Side-chain swaps in a nanobody against Galdieria Pcc1

The target is the transcription factor Pcc1 from Galdieria, possibly a single domain of it: MESESSTWPCYEEHWVPFASPDLALVALKSIQADPELRPNQVKRILSVQDNSLHVQLYAKDERALRMALQSLQQMIYVVQTAITWFSTDYWKTAA

The starting binder is a 114-residue nanobody: QVQLQESGGGLVQAGGSLRLSCAASGSISSYYFMGWYRQAPGKQREFVAISFDGRTKYAGSVKGRFTISRDNAKNTVYLQMNSLEPEDTAVYYCNVRQGFDSYWGQGTQVTVSA

Predicted complex (target, then binder):
Amino acid sequence: MESESSTWPCYEEHWVPFASPDLALVALKSIQADPELRPNQVKRILSVQDNSLHVQLYAKDERALRMALQSLQQMIYVVQTAITWFSTDYWKTAA
Amino acid sequence: QVQLQESGGGLVQAGGSLRLSCAASGSISSYYFMGWYRQAPGKQREFVAISFDGRTKYAGSVKGRFTISRDNAKNTVYLQMNSLEPEDTAVYYCNVRQGFDSYWGQGTQVTVSA
């Protein structure tokens, strides 16, 4: 049984706004379909709050945190591109 | 962190044209979503145009009159506004976005007189 703070001392969170809760949920489901490659080094928690995708990352060290953030940044970019291609409403709401 | 500065706003008569510029303080090649929004007094900020992945999309109210473009070598995005109408009067904002990162300019005023 792992202790969260002693096992995962590095932490970062982000909110990524979308035009609606439904679009934030699409983003959530799309990213969750691609499982974490290093689960013993990174704990990734994704949720939707209002119109935003809430991202929480715990990592064993700063290098693991930076690598996980970079990977997640790329996944979010792919989802944003796909939503933008298929939806005219994504950009109507100011972030 | 990227800082954005819009320019090119001003007063113009209906039917006229303006070109807005948004200069970025760093490389914009890693920010694939670049766009323009506007906010008239008492209204919510509304989408105008977006450039992403070699493509563009426009709000219906400006399509055919406005053109977004970008110059990665100059780290600048542009909005060419033709056939301006009084309803286009607003503060125009530039936005760049990539994943978690989203940055806004301070805005430039465009006023279209009848």

The site is mostly helical, with a strand alongside. Binder Phe100, in CDR3, lies among target His14, Val16, Leu69, Leu72, Gln73 and Ile76. CDR1 covers target Tyr77 and its neighbours, CDR2 meets target Thr84 and Trp85, and the framework rests on target Trp91. Numbering is sequential along each chain and follows no antibody scheme.

All structures and binding effects here are computed, so they are plausible guesses rather than measurements. Each design is made from the baseline, the best design so far, and its swaps carry forward only if it becomes the new baseline.

Swapped into the baseline, Asp53Gly + Gly99Arg + Phe100Ile impairs predicted binding. The nanobody has no reliable placement. Isoleucine may fit poorly where the Phe100 ring lay, or arginine may be awkward where Gly99 made a backbone hydrogen bond to target Gln80.

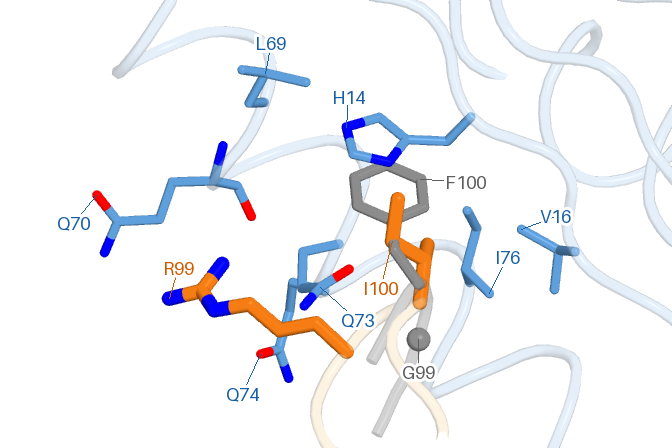
Phe100Ile and Gly99Arg laid onto the earlier pose, with old side chains gray, new ones orange and target residues, including His14, Gln73 and Ile76, blue. The close-ups each come from a single predicted structure, whose polar contacts are dashed; the discussion ignores those that don't recur across predictions.

If Gln98Arg + Asp101Leu is introduced, the prediction is weaker binding. Both original residues hydrogen-bond to target Gln73, and the variant finds no convincing pose. Leucine cannot replace aspartate's side-chain bond, which may contribute.

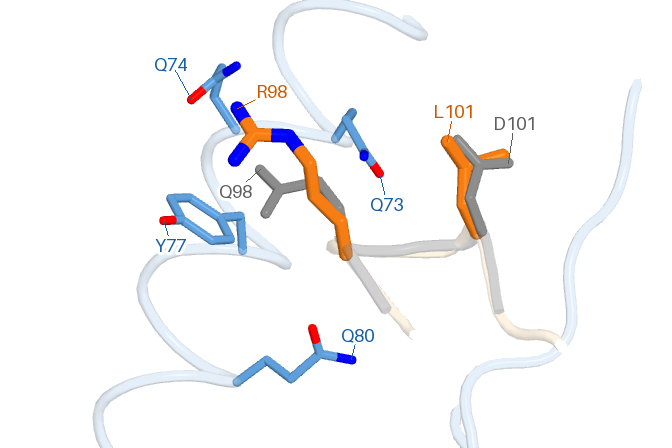
Gln98Arg and Asp101Leu beside target Gln73 and Tyr77.

Benchmarked against the baseline, Ile28Leu + Phe52Arg + Gly99Tyr ranks lower for predicted binding. Its placement is uncertain. Trading the Phe52 ring on target Thr84 and Trp85 for a flexible, charged chain is one possible cause, but the swaps cannot be separated.

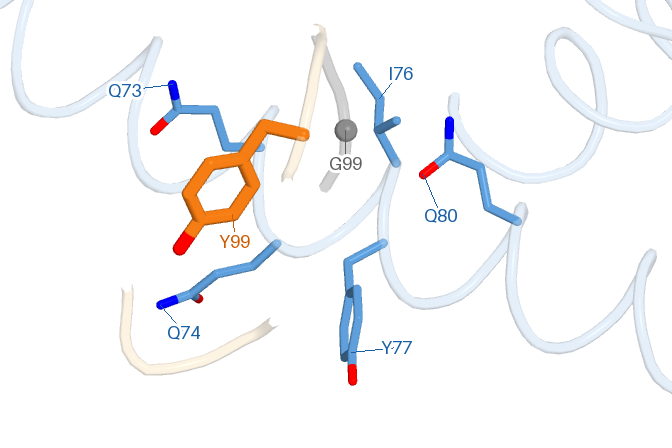
Gly99Tyr near target Gln73, Tyr77 and Gln80.

For Phe33Thr + Lys57Ser, the computed binding outlook is strongly negative. Binder Phe33 spans target Tyr77, Gln80, Thr81, Thr84 and Trp91, while binder Lys57 hydrogen-bonds to the target backbone at Thr84 and Trp85. The short replacements probably cannot reach as far, and no dependable pose emerges.

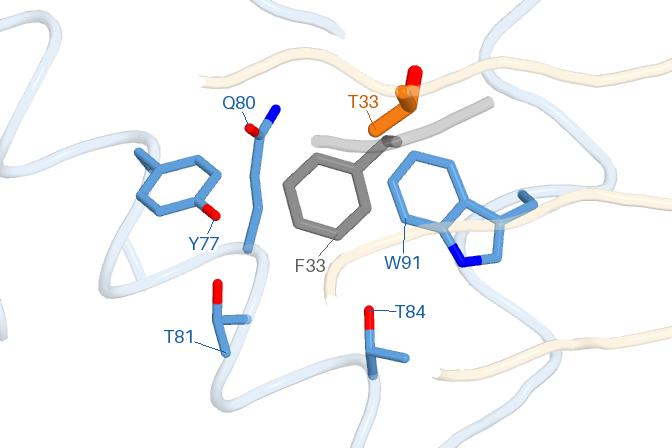
Phe33Thr facing target Tyr77, Thr81 and Trp91.

Made in the baseline, Ile50Glu + Phe100Ala leaves predicted binding about the same. Binder residue 50 leaves target Trp91 to hydrogen-bond with Tyr90, and the alanine keeps only target His14 and Gln73. The nanobody shifts and gains framework contacts with target Pro17, Ala19 and Asp50, which may offset the lost packing.

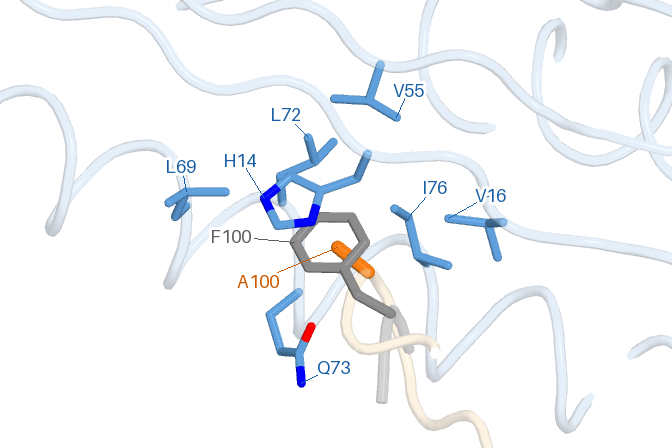
Phe100Ala among target His14, Val16, Leu69 and Ile76.

If Arg97Trp + Gln98His is introduced, the expected verdict for binding is little change. Histidine preserves glutamine's contacts with target Gln73 and Tyr77. Tryptophan gives up arginine's packing on target Trp91 and only grazes Gln80 in a shifted pose, so its bulk seems to add little.

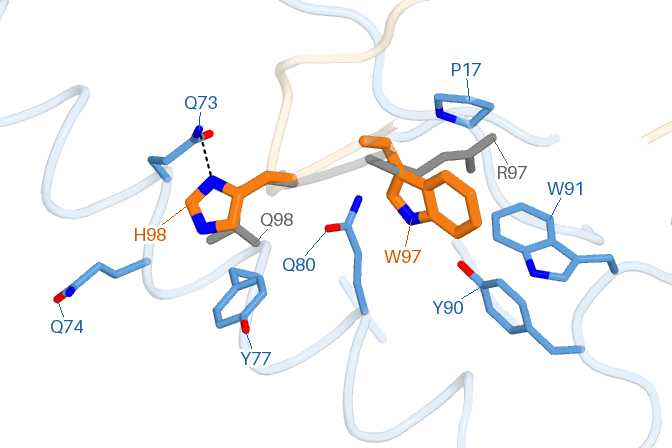
Arg97Trp and Gln98His with target Gln73, Tyr77, Gln80 and Trp91.

Compared with the baseline, Tyr32Ala + Asp101Ile ranks far lower for modelled binding. It removes both a ring lying on target Tyr77 and a hydrogen bond to target Gln73. Either loss could explain why no clear pose remains.

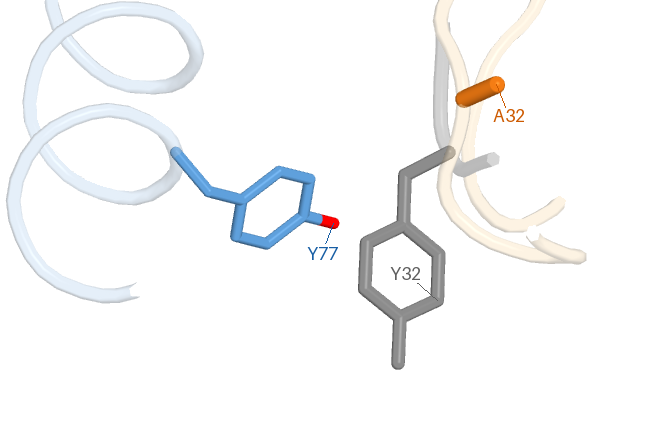
Tyr32Ala next to target Tyr77.

The predicted binding outlook for Tyr31Trp + Gly99Tyr is positive, and it becomes the baseline. Binder Trp31 reaches target Tyr77, whereas Tyr31 had no lasting contact. Binder Tyr99 keeps the backbone bond to target Gln80 and adds packing on Gln73 and Tyr77. The extra aromatic surface apparently outweighs the hydrogen bonds to target Gln73 that binder Phe100 and Asp101 lose.

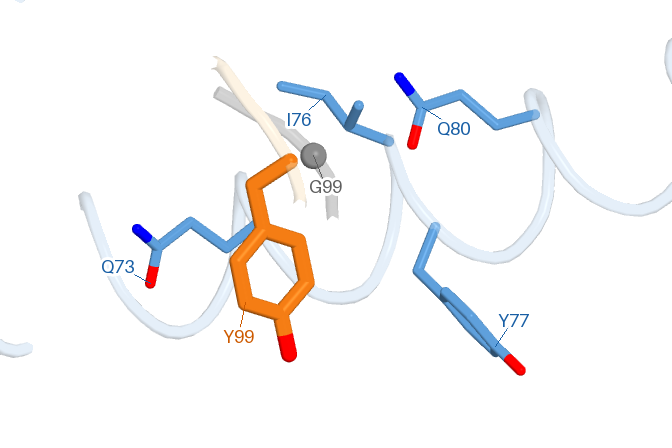
Gly99Tyr alongside target Gln73, Ile76, Tyr77 and Gln80.

Swapped into this baseline, Ile50Val + Phe52Ile + Arg55Ser severely impairs predicted binding. The original CDR2 side chains together cover target Thr81, Thr84 and Trp85. Every replacement is smaller, and the lack of a trustworthy pose suggests that too much of this cover is gone.

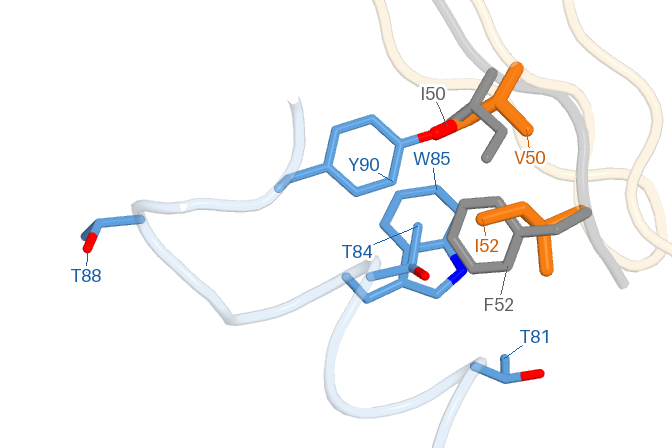
Ile50Val and Phe52Ile opposite target Thr81, Thr84 and Trp85.

If Ile50Asn + Phe52His is introduced, binding is expected to be far weaker. Two hydrophobic residues on target Thr84 turn polar at once. With no credible pose, there are no new contacts to show what causes the drop.

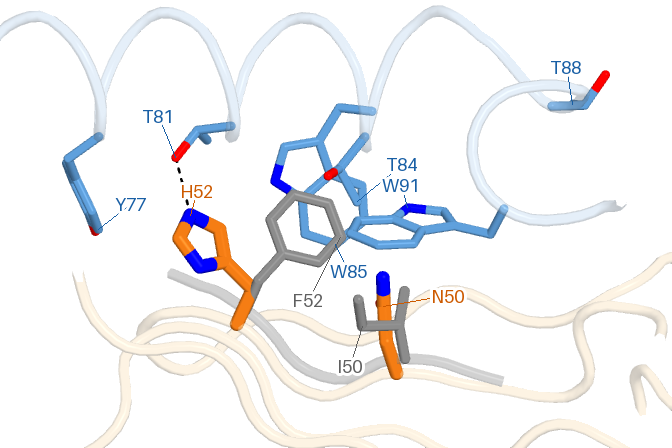
Ile50Asn and Phe52His near target Tyr77, Thr84 and Trp85.

Set against the baseline, Phe33Gln + Lys57Leu ranks far lower for computed binding. Glutamine lacks the ring that lay along the target helix, and leucine's side chain cannot hydrogen-bond to the backbone of target Thr84 and Trp85. As before, changing this pair leaves the placement unresolved.

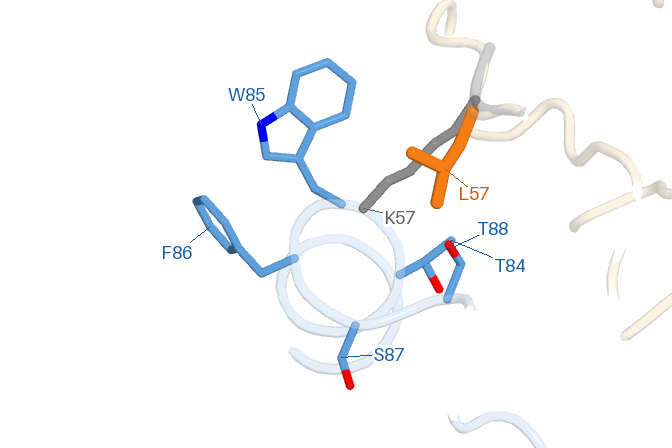
Lys57Leu laid onto the earlier pose, beside target Thr84 and Trp85.

For Phe52His + Phe100Trp, the modelled binding outlook is strongly positive, making it the new baseline. Binder Trp100 keeps phenylalanine's contacts, reaches target Leu72 and hydrogen-bonds to target His14. An indole, with its broad face and NH donor, seems to suit a greasy pocket with a polar edge. In the shifted pose, binder His52 stays on target Trp85 and hydrogen-bonds to Tyr77. His52 also appeared in a losing design, so its context evidently matters.

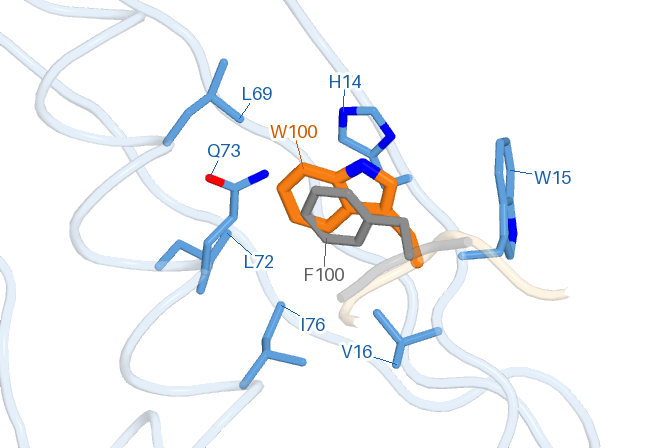
Phe100Trp amid target His14, Val16, Leu69, Leu72 and Ile76.

Put into the baseline, Tyr99Phe + Trp100Phe + Ser102Thr greatly weakens predicted binding. Both rings keep their packing partners, but the bond to target His14 disappears and binder Ile50 leaves target Trp85. This fits a role for the indole without isolating it.

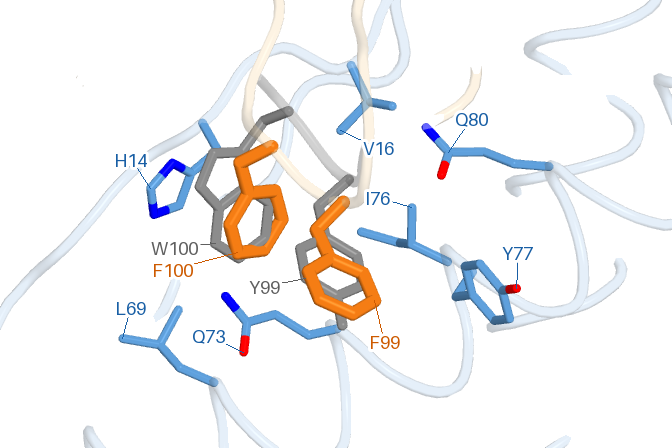
Tyr99Phe and Trp100Phe with target His14, Gln73 and Tyr77.

If Thr56Met + Tyr99Arg is introduced, the computed verdict is a large loss of binding. Binder residue 56 only brushes target Trp85 either way. The likelier cause is the arginine, which loses tyrosine's packing on target Gln73 and Tyr77 and its backbone bond to Gln80.

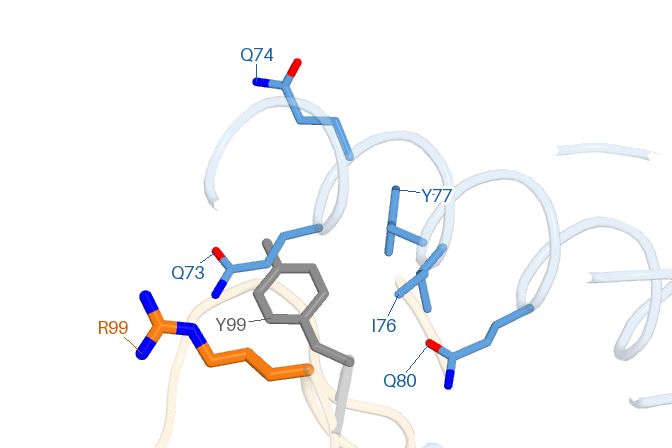
Tyr99Arg by target Gln73, Tyr77 and Gln80.

Benchmarked against the baseline, Ile28Leu + Ile50Asn + Ser102Asn ranks lower for predicted binding. Binder residue 28 still has no lasting contact, and residue 102 remains marginal. Binder residue 50 trades target Thr84 and Trp85 for Trp91, and binder Phe33 trades target Thr81 for Trp91, perhaps loosening the hold on the helix.

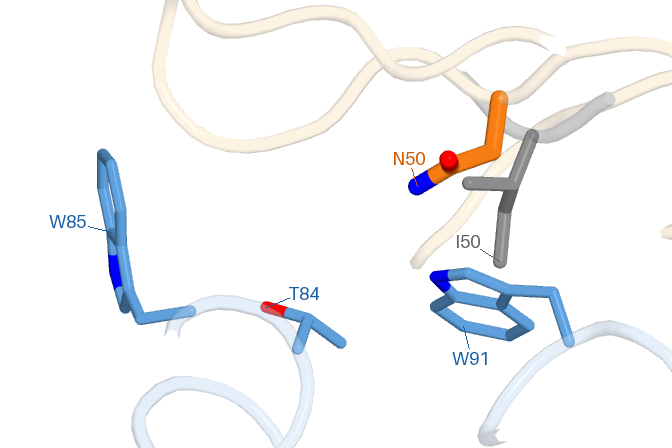
Ile50Asn beside target Thr84, Trp85 and Trp91.

The expected binding outlook for Arg97Lys + Trp100Leu is strongly negative. Binder residue 97 makes little contact in either form, while leucine loses tryptophan's bond to target His14 and its packing on Leu69. The pose shifts, and binder Tyr99 loses its hold on target Tyr77 and Gln80, suggesting that a filled pocket steadies the loop.

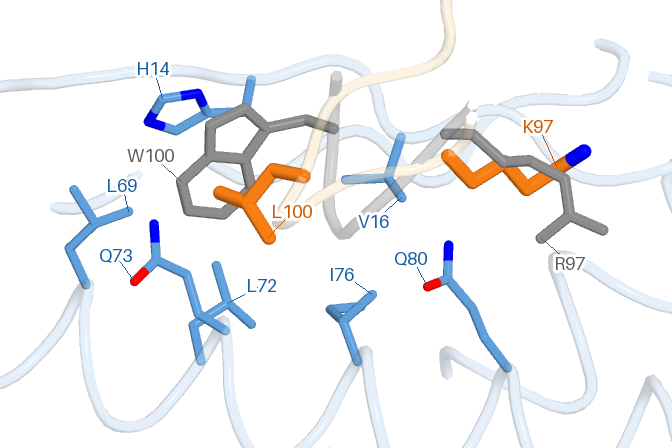
Arg97Lys and Trp100Leu with target His14, Leu69 and Gln80.

Swapped into the baseline, Phe33Trp + His52Glu + Ser102Leu sharply reduces modelled binding. Binder residue 33 gains target Trp91 but loses Tyr77 and Thr84. Glutamate keeps histidine's hydrogen bond to target Tyr77 without its packing on Tyr77 and Trp85. New contacts from binder Leu102 and Arg97 to target Pro17 apparently do not compensate.

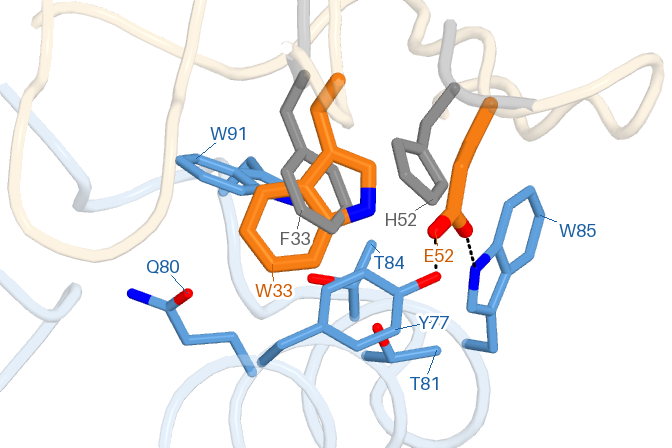
Phe33Trp and His52Glu facing target Tyr77, Thr84, Trp85 and Trp91.

If Ile50Asn + Gln98Leu + Ser102Asn is introduced, predicted binding improves, and this becomes the baseline. Binder Leu98 and Asn102 turn glancing contacts into packing on target Tyr77 and Pro17 respectively, while binder Asn50 only skims target Thr84 and Trp85. The same two asparagines fared worse with Ile28Leu, so a leucine against the target's tyrosine ring is the likeliest benefit, though the designs also differ at position 28.

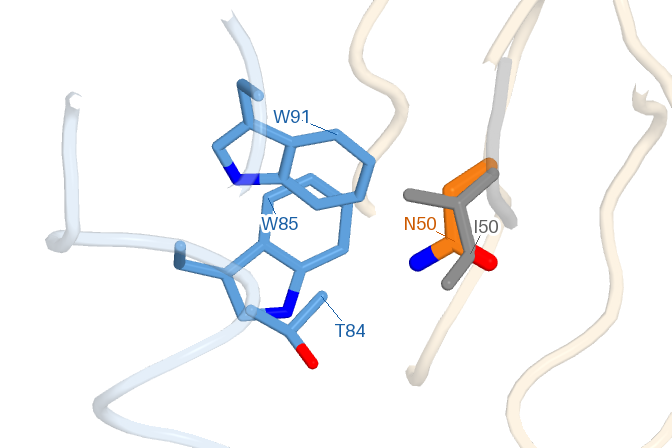
Ile50Asn near target Thr84, Trp85 and Trp91.

Compared with that baseline, Asn50Asp + Lys57Ser ranks lower for predicted binding. Binder residue 50 stays peripheral. Serine loses lysine's bond to the backbone of target Trp85 and its packing on Trp85 and Trp91, a plausible cause, although aspartate's charge may also matter.

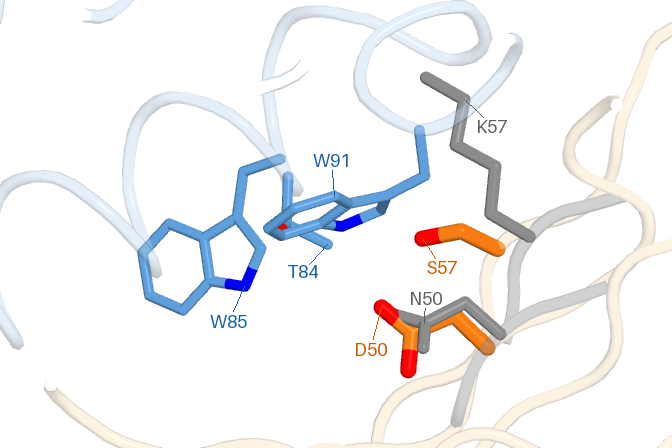
Asn50Asp and Lys57Ser opposite target Thr84, Trp85 and Trp91.

The best design overall carries Tyr31Trp + Ile50Asn + Phe52His + Gln98Leu + Gly99Tyr + Phe100Trp + Ser102Asn. Its interface is confidently modelled, and its predicted binding is far better than that of the starting nanobody.

Its sequence is: QVQLQESGGGLVQAGGSLRLSCAASGSISSWYFMGWYRQAPGKQREFVANSHDGRTKYAGSVKGRFTISRDNAKNTVYLQMNSLEPEDTAVYYCNVRLYWDNYWGQGTQVTVSA

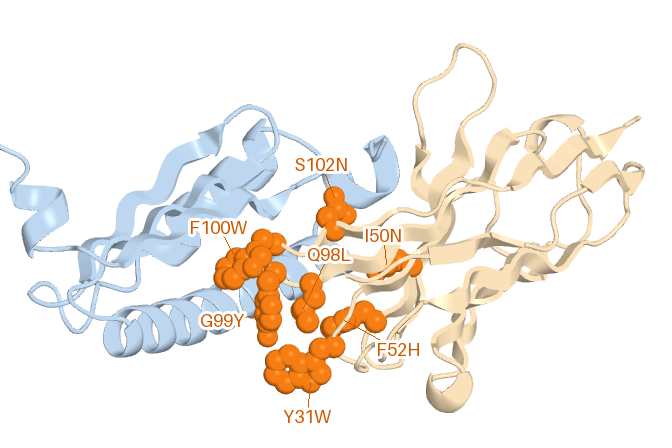
The whole final complex, with the target pale blue, the binder pale orange and side chains that differ from the start as orange spheres.

The predictions favor a largely aromatic binding surface with well-placed hydrogen bonds, although every swap was judged in combination. At binder position 100 they favor tryptophan, which fills the pocket at target Val16, Leu69 and Ile76 and bonds to His14. Around target Tyr77 they favor a cluster of binder Trp31, Phe33, His52, Leu98 and Tyr99. At target Trp85 they favor a ring at binder position 52 and the long side chains of binder Arg55 and Lys57, with the lysine reaching the target backbone. Binder position 50 can be polar in some settings.

The same predictions argue against shrinking Trp100, placing arginine at 99 or a charged residue at 52, replacing Phe33 or Lys57, and trimming several CDR2 side chains together. Designs that gain contact with target Trp91 while giving up part of the helix from Tyr77 to Trp85 are also predicted to bind less well.